The target was a DUF2203 domain-containing protein: MADSAAADKKRFTYDEAVRLLPEVRRITDAAYRAVDSASAEASTTEQAQAQVEALVTRWAQDVMALGLEVKGLWLVDFDSGSGYYCWQYPEEGLQFFHTYEEGFRGRTRIH

The starting nanobody, numbered sequentially along its chain, was: EVQLVESGGGLVQAGGSLRLSCVASGITFGLVEMAWYRQPPGNERDWVATIVAGMTSYADSVKGRFTVSRDNAKNTLYLQMNSLEPEDTATYYCWDYWSSIWGQGTLVTVSS

Folding the sequences together gives this model.
């Protein structure tokens, strides 16, 4: 049930999203590197898959606890109330937006 | 180019089950969001279920009855629909977050 995740969701002005992005980037960078290390060190495909799934799940939980939406690996959407500010690791800033009806390829540059 | 093709729809009696499939052709990362939507006759398209990074979520009206899953090796998204009700009658569409593309839909009719 998504009731707790829905209770944690919020809507962001652009400025609020930009201020939060450094924390999102830090969390995502750490998870990205942990997944990379786990994949490189795993002795079996099964071991790699189990470790990666756990790391991805934790990352997704941490991102959602900030009120954000996970749209893929490593894709995060900030709900603005009229669409999403869209960020894909390791993009340097929050530069893209798309409507609720669009997805990644439909995003356009804000500036 | 990415294409999404839904199948598995049909006529079924209330209480019955159907399994819908959505085959993606072209390129789709198995780690991006995919979703099922449905459009009841004369109504707008409603969200049904989402799968992203192994996590699933469901509209309240289908929770406990429908299960979304994916087979990344086959680029196929599934919707297992159990305990079907007449209110589930709709054209079912799959949607891909990466490409922002919809399938053509598959009609499900649930008779009372």
């Amino acid at each position: 049930m998504a009731d707790s995740a829905a209770a944690d969701k919020k809507r962001f002005t652009y400025d609020e999203a930009v201020r939060l992005l450094p924390e999102v980037r830090r969390i995502t960078d750490a998870a990205y590197r942990a997944v990379d290390s786990a994949s490189a060190e795993a002795s079996t495909t099964e071991q790699a898959q189990a470790q990666v799934e756990a790391l991805v799940t934790r990352w997704a939980q941490d991102v959602m606890a900030l009120g954000l939406e996970v749209k893929g690996l490593w894709l995060v959407d900030f709900d603005s109330g009229s669409g999403y500010y869209c960020w894909q690791y390791p993009e340097e800033g929050l530069q893209f937006f798309h409507t609720y009806e669009e997805g990644f390829r439909g995003r356009t540059r804000i500036h | 180019e990415v294409q999404l093709v839904e199948s598995g729809g049909g006529l079924v009696q209330a209480g019955g089950s159907l399994r819908l499939s959505c085959v993606a052709s072209g390129i789709t990362f198995g780690l991006v969001e995919m979703a099922w939507y449905r459009q009841p006759p004369g109504n707008e398209r409603d969200w049904v279920a989402t799968i992203v990074a192994g996590m699933t979520s469901y509209a309240d009206s289908v929770k406990g009855r429908f299960t979304v899953s994916r087979d990344n090796a086959k680029n196929t998204l599934y919707l297992q629909m159990n305990s079907l009700e007449p209110e589930d009658t709709a054209t079912y569409y799959c949607w891909d977050y990466w490409s922002s593309i919809w399938g053509q839909g598959t009609l499900v009719t649930v008779s009372s």

All structures and binding effects were computed, and none was tested experimentally.

The first step put arginine in place of the binder's Ser100, a CDR3 residue that rested against target Glu102 and hydrogen-bonded to the backbone of target Gly103. As modeled, the mutation appeared to impair binding severely. No reliable pose emerged, perhaps because the long side chain did not fit beside this target loop.

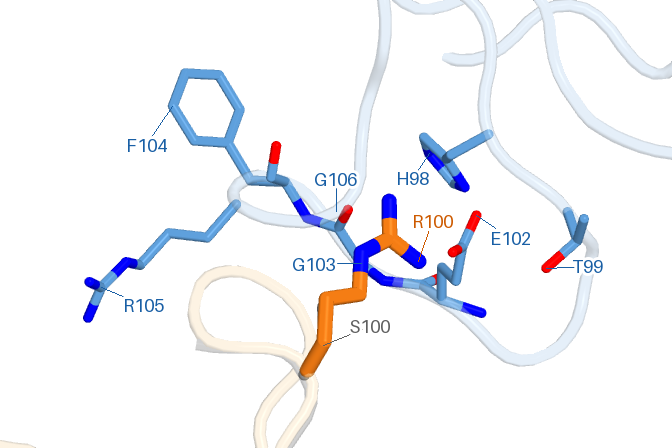
Arginine (orange) in place of Ser100 (gray), overlaid on the earlier pose, with target Glu102 and Gly103 (blue). Only one of the repeated predictions is pictured each time, with dashes for its possible hydrogen bonds; the text follows the consensus of the predictions, so the two can differ.

Next came phenylalanine in place of Gly54, which had no stable contact from CDR2, and methionine in place of Trp98, which lay against target Phe104 and Arg105. Compared with the starting design, this binder showed a large predicted gain in affinity and became the running best. Phe54 packed against target Glu53 and Val56, while Met98 retained the Phe104 contact and a backbone hydrogen bond to Arg105. Added burial at position 54 may have helped, although neither mutation was tested alone.

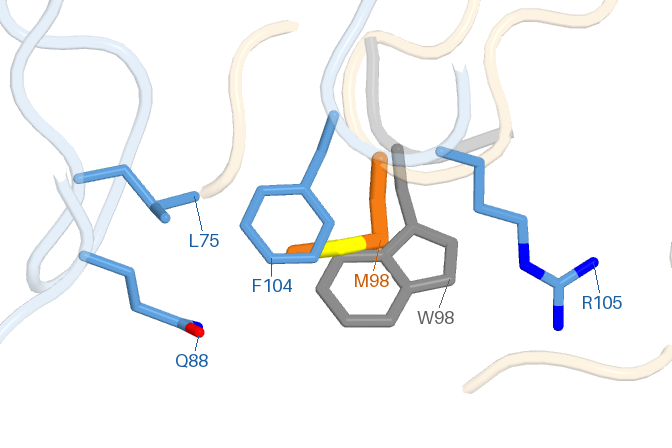
Methionine in place of Trp98, with target Phe104 and Arg105.

Valine in place of Tyr97 was paired with threonine in place of Ser100. The CDR3 tyrosine had touched target Lys71, Leu75, Gly103 and Phe104 and hydrogen-bonded to Asp77 and His98; the serine had bonded to the target backbone. Relative to the running best, the pair was predicted to bind far worse. Val97 kept only Lys71 and a backbone bond to Phe104, and Thr100 met target Glu102. Losing the tyrosine's network was a likely cause.

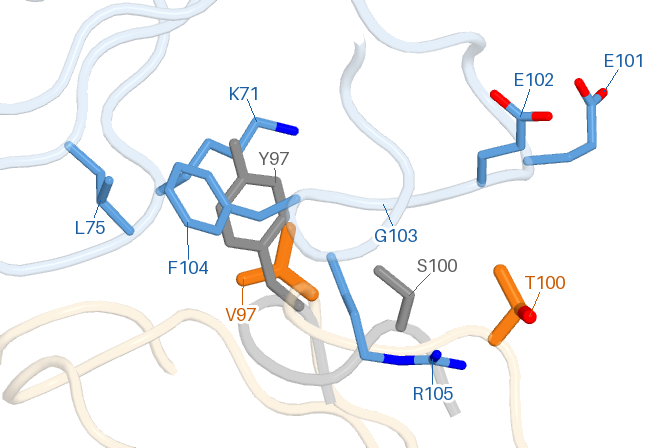
Valine and threonine in place of Tyr97 and Ser100, with target Lys71, Glu102 and Phe104.

Phenylalanine in place of Val32, which grazed target Lys71, Gly72 and Leu75 from CDR1, accompanied arginine in place of Phe54, the partner of target Glu53 and Val56. Predicted binding was much looser than for the running best. The binder could not be placed reliably, possibly through crowding at position 32, loss of the ring at 54, or both.

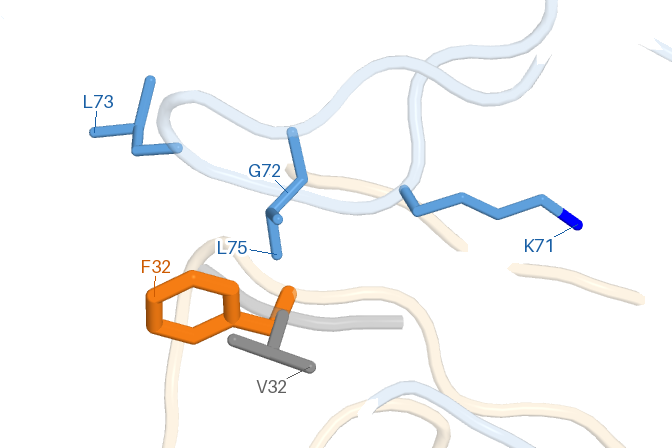
Phenylalanine in place of Val32, with target Lys71, Gly72 and Leu75.

Serine in place of Met98 and glycine in place of Ser100 altered residues that touched target Phe104 and Gly103, respectively. In the model, they rendered the binder about as sticky as the running best, which was retained. Ser98 made backbone hydrogen bonds to target Phe104 and Arg105, while Gly100 made little contact, suggesting that neither earlier side chain was essential.

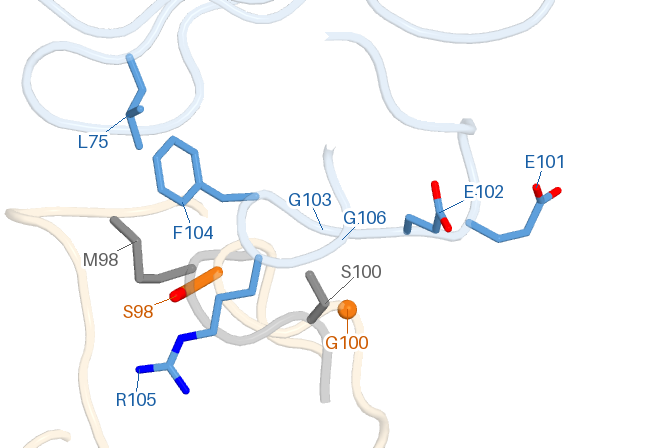
Serine and glycine in place of Met98 and Ser100, with target Gly103, Phe104 and Arg105.

The next step combined asparagine in place of Leu31, which lay against target Leu73, with arginine in place of Ser99, which skimmed target Arg105. The modeled pair appeared to impair binding. Asn31 added a backbone bond to Leu73 and Arg99 stayed peripheral, but binder Met55 and Tyr97 lost some packing, which may have outweighed the new bond.

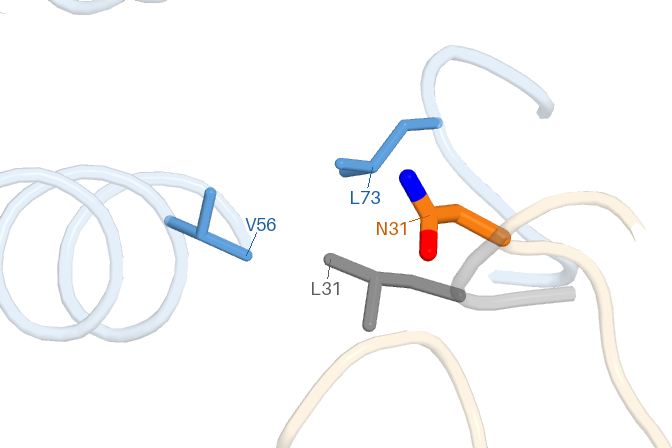
Asparagine in place of Leu31, with target Val56 and Leu73.

Serine was then tried in place of Tyr97, the hydrogen-bond partner of target Asp77 and His98. Against the running best, this binder showed a large loss of predicted affinity. The pose shifted, and Ser97 only brushed target Lys71, Gly103 and Phe104. Its hydroxyl probably could not reach the tyrosine's partners.

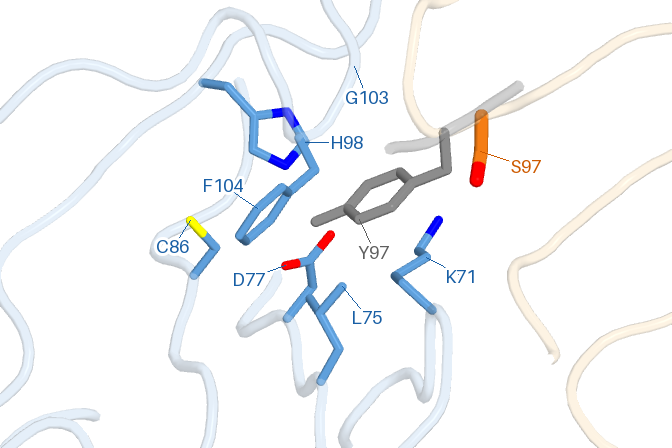
Serine in place of Tyr97, with target Lys71, Asp77 and His98.

Histidine in place of Tyr97 presented a different ring to the same target residues. It was expected to bind worse than the running best. His97 still packed against target Lys71, Gly103 and Phe104 but lacked the bonds to Asp77 and His98, and binder Glu33 lost its salt bridge to Lys71. A smaller ring apparently replaced only part of the tyrosine's contribution.

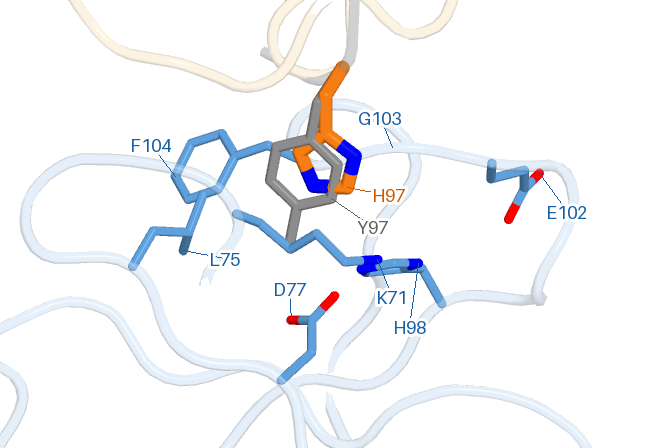
Histidine in place of Tyr97, with target Asp77, His98 and Phe104.

Alanine in place of Val32 shortened a side chain in faint contact with target Lys71, Gly72 and Leu75. Computed binding was tighter, and this design became the running best. Ala32 itself hardly touched the target, while binder Met98 gained target Leu75 and binder Tyr97 lost its packing against target Asp77. These contacts did not clearly explain the gain.

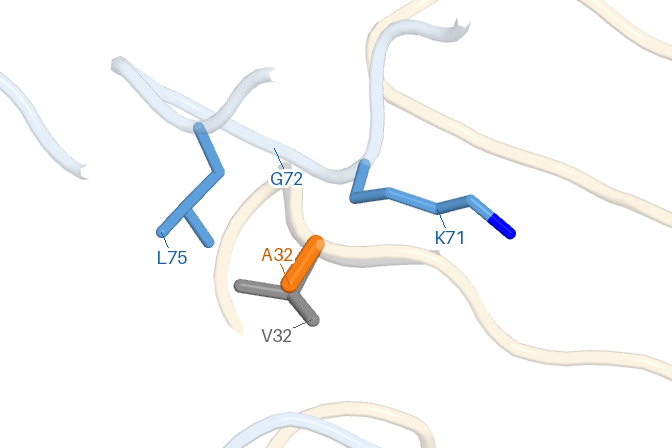
Alanine in place of Val32, with target Lys71, Gly72 and Leu75.

Aspartate was next put in place of Phe54, whose ring lay on target Glu53 and Val56. The mutation left the modeled binder far less sticky than the running best. Asp54 sat near the similarly charged Glu53, so repulsion probably compounded the loss of packing.

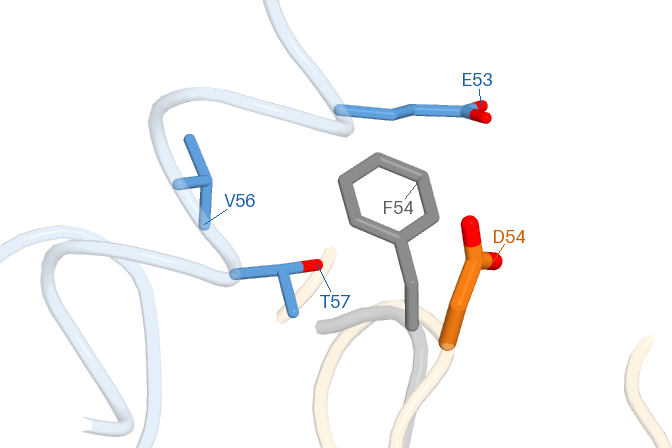
Aspartate in place of Phe54, with target Glu53 and Val56.

Glutamine in place of Val52 changed a CDR2 residue seated on the target strand at Val70 and Lys71. In the model, it appeared to weaken binding greatly. No dependable pose was found; a longer, polar side chain may have been a poor match for this close contact.

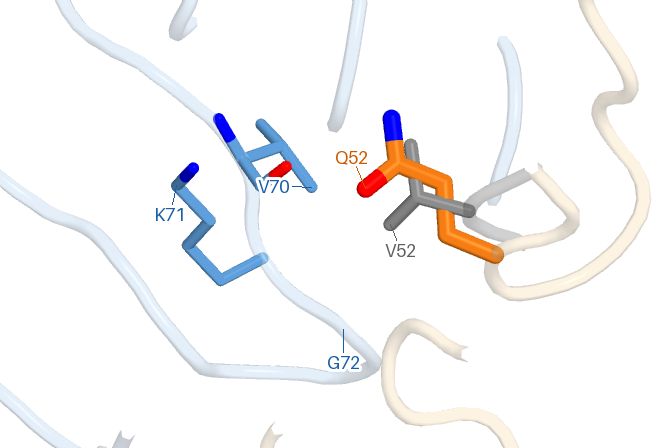
Glutamine in place of Val52, with target Val70 and Lys71.

Valine in place of Tyr97, still bonded to target Asp77 and His98, was then tested alone. Compared with the running best, predicted affinity fell sharply. The pose was uncertain, consistent with a short aliphatic group replacing neither the ring nor its hydroxyl.

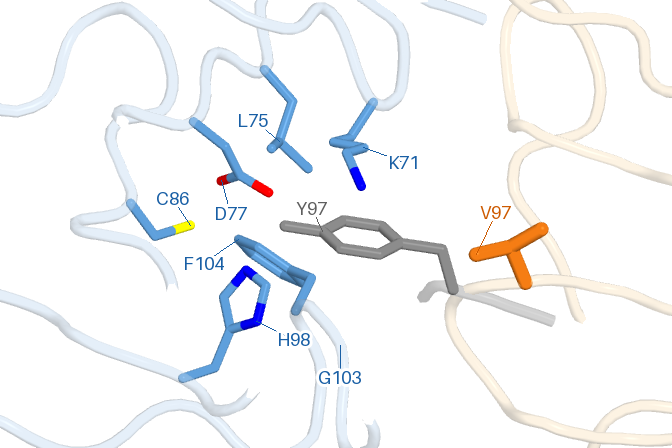
Valine in place of Tyr97, with target Lys71, Asp77 and His98.

Tyrosine in place of Ser99 enlarged a residue that scarcely reached target Arg105. The variant was predicted to bind about as well as the running best and was not carried forward. Tyr99 packed against Arg105, but this peripheral contact seemed to add little.

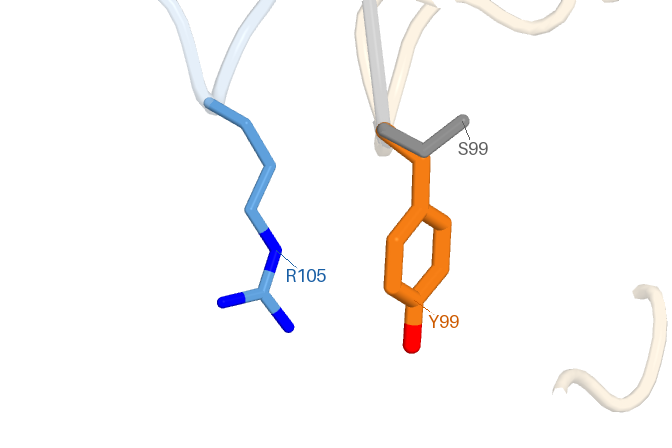
Tyrosine in place of Ser99, with target Arg105.

Leucine in place of Ala53 enlarged a CDR2 residue that lightly touched target Val56 and Leu73. Predicted binding was tighter, making this the running best. Leu53 nestled among target Val56, Trp59, Val70, Gly72 and Leu73, probably filling a hydrophobic recess between helix and strand.

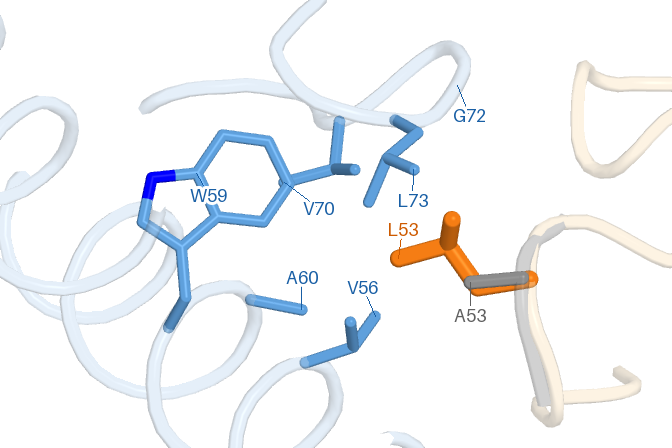
Leucine in place of Ala53, with target Val56, Trp59, Val70 and Leu73.

Aspartate in place of Phe54, which contacted target Glu53 and Val56, was combined with lysine in place of Tyr97, which bonded to target Asp77 and His98. Together they made the modeled binder much less sticky than the running best. No trustworthy pose resulted, plausibly because both aromatic contacts had given way to charged groups.

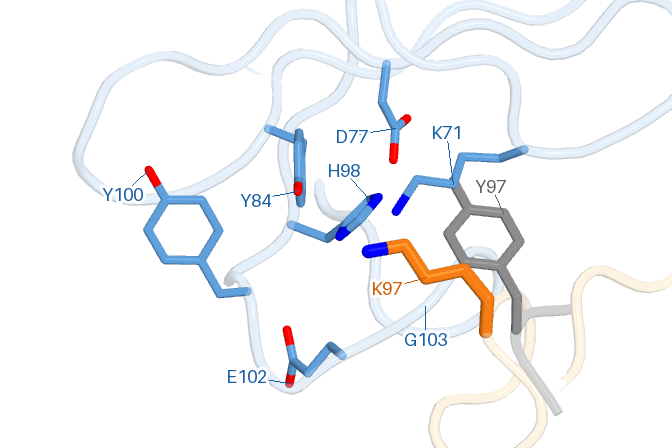
Lysine in place of Tyr97, overlaid on the earlier pose, with target Lys71, Asp77 and His98.

Lysine was then modeled in place of Trp95, a CDR3 residue lying over target Glu102 and Gly103. It was predicted to impair binding markedly. Lys95 formed no lasting contact, even with the oppositely charged Glu102, suggesting that the broad ring mattered more here than charge.

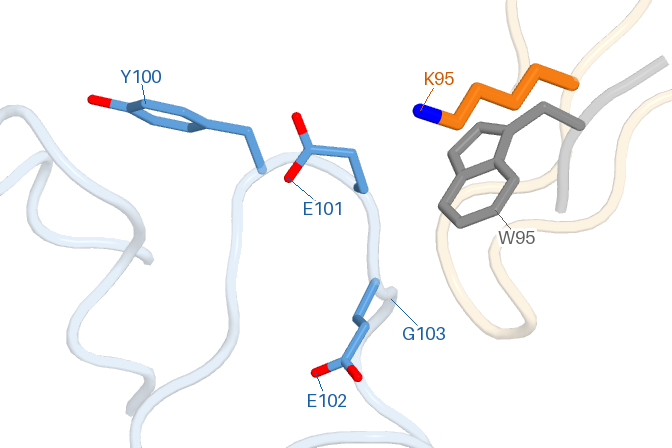
Lysine in place of Trp95, with target Glu102 and Gly103.

Serine in place of Leu53 changed the residue lodged among target Val56, Trp59, Val70, Gly72 and Leu73. Relative to the running best, this binder showed a large computed loss of affinity. Ser53 only grazed Val56 and Leu73, presumably being too small and polar for the recess.

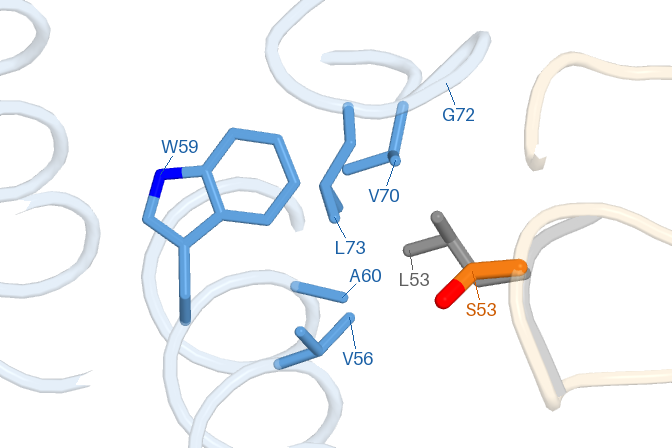
Serine in place of Leu53, with target Val56, Trp59 and Leu73.

The best design overall carried Ala32, Leu53, Phe54 and Met98, had a confidently modeled interface, and was predicted to bind far better than the start: EVQLVESGGGLVQAGGSLRLSCVASGITFGLAEMAWYRQPPGNERDWVATIVLFMTSYADSVKGRFTVSRDNAKNTLYLQMNSLEPEDTATYYCWDYMSSIWGQGTLVTVSS

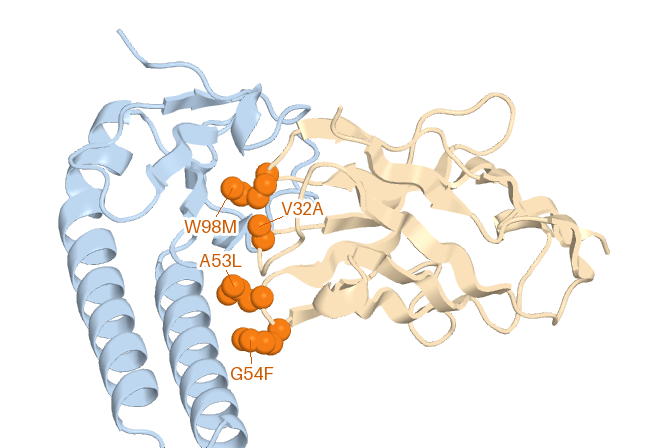
The final complex, with the target pale blue, the binder pale orange and the mutated side chains as orange spheres.

The predictions favored a binder with a hydrophobic CDR2 and an aromatic CDR3. In CDR2, this meant compact Val52 on the target strand, leucine at 53 in the recess by target Trp59, and phenylalanine at 54 against the helix. In CDR3, it meant Trp95 over the target loop and Tyr97, which combined ring packing with hydrogen bonds to target Asp77 and His98 and which no tested replacement matched. Binder Glu33, paired with target Lys71, and binder Met55, against target Ala60 and Met64, also formed part of the interface but were never varied. Alanine was preferred to valine at binder position 32, while positions 98 to 100 tolerated some change. The predictions argued against polar residues at 52 and 53, negative charge at 54, arginine at 100, and removal of the ring at 95 or 97.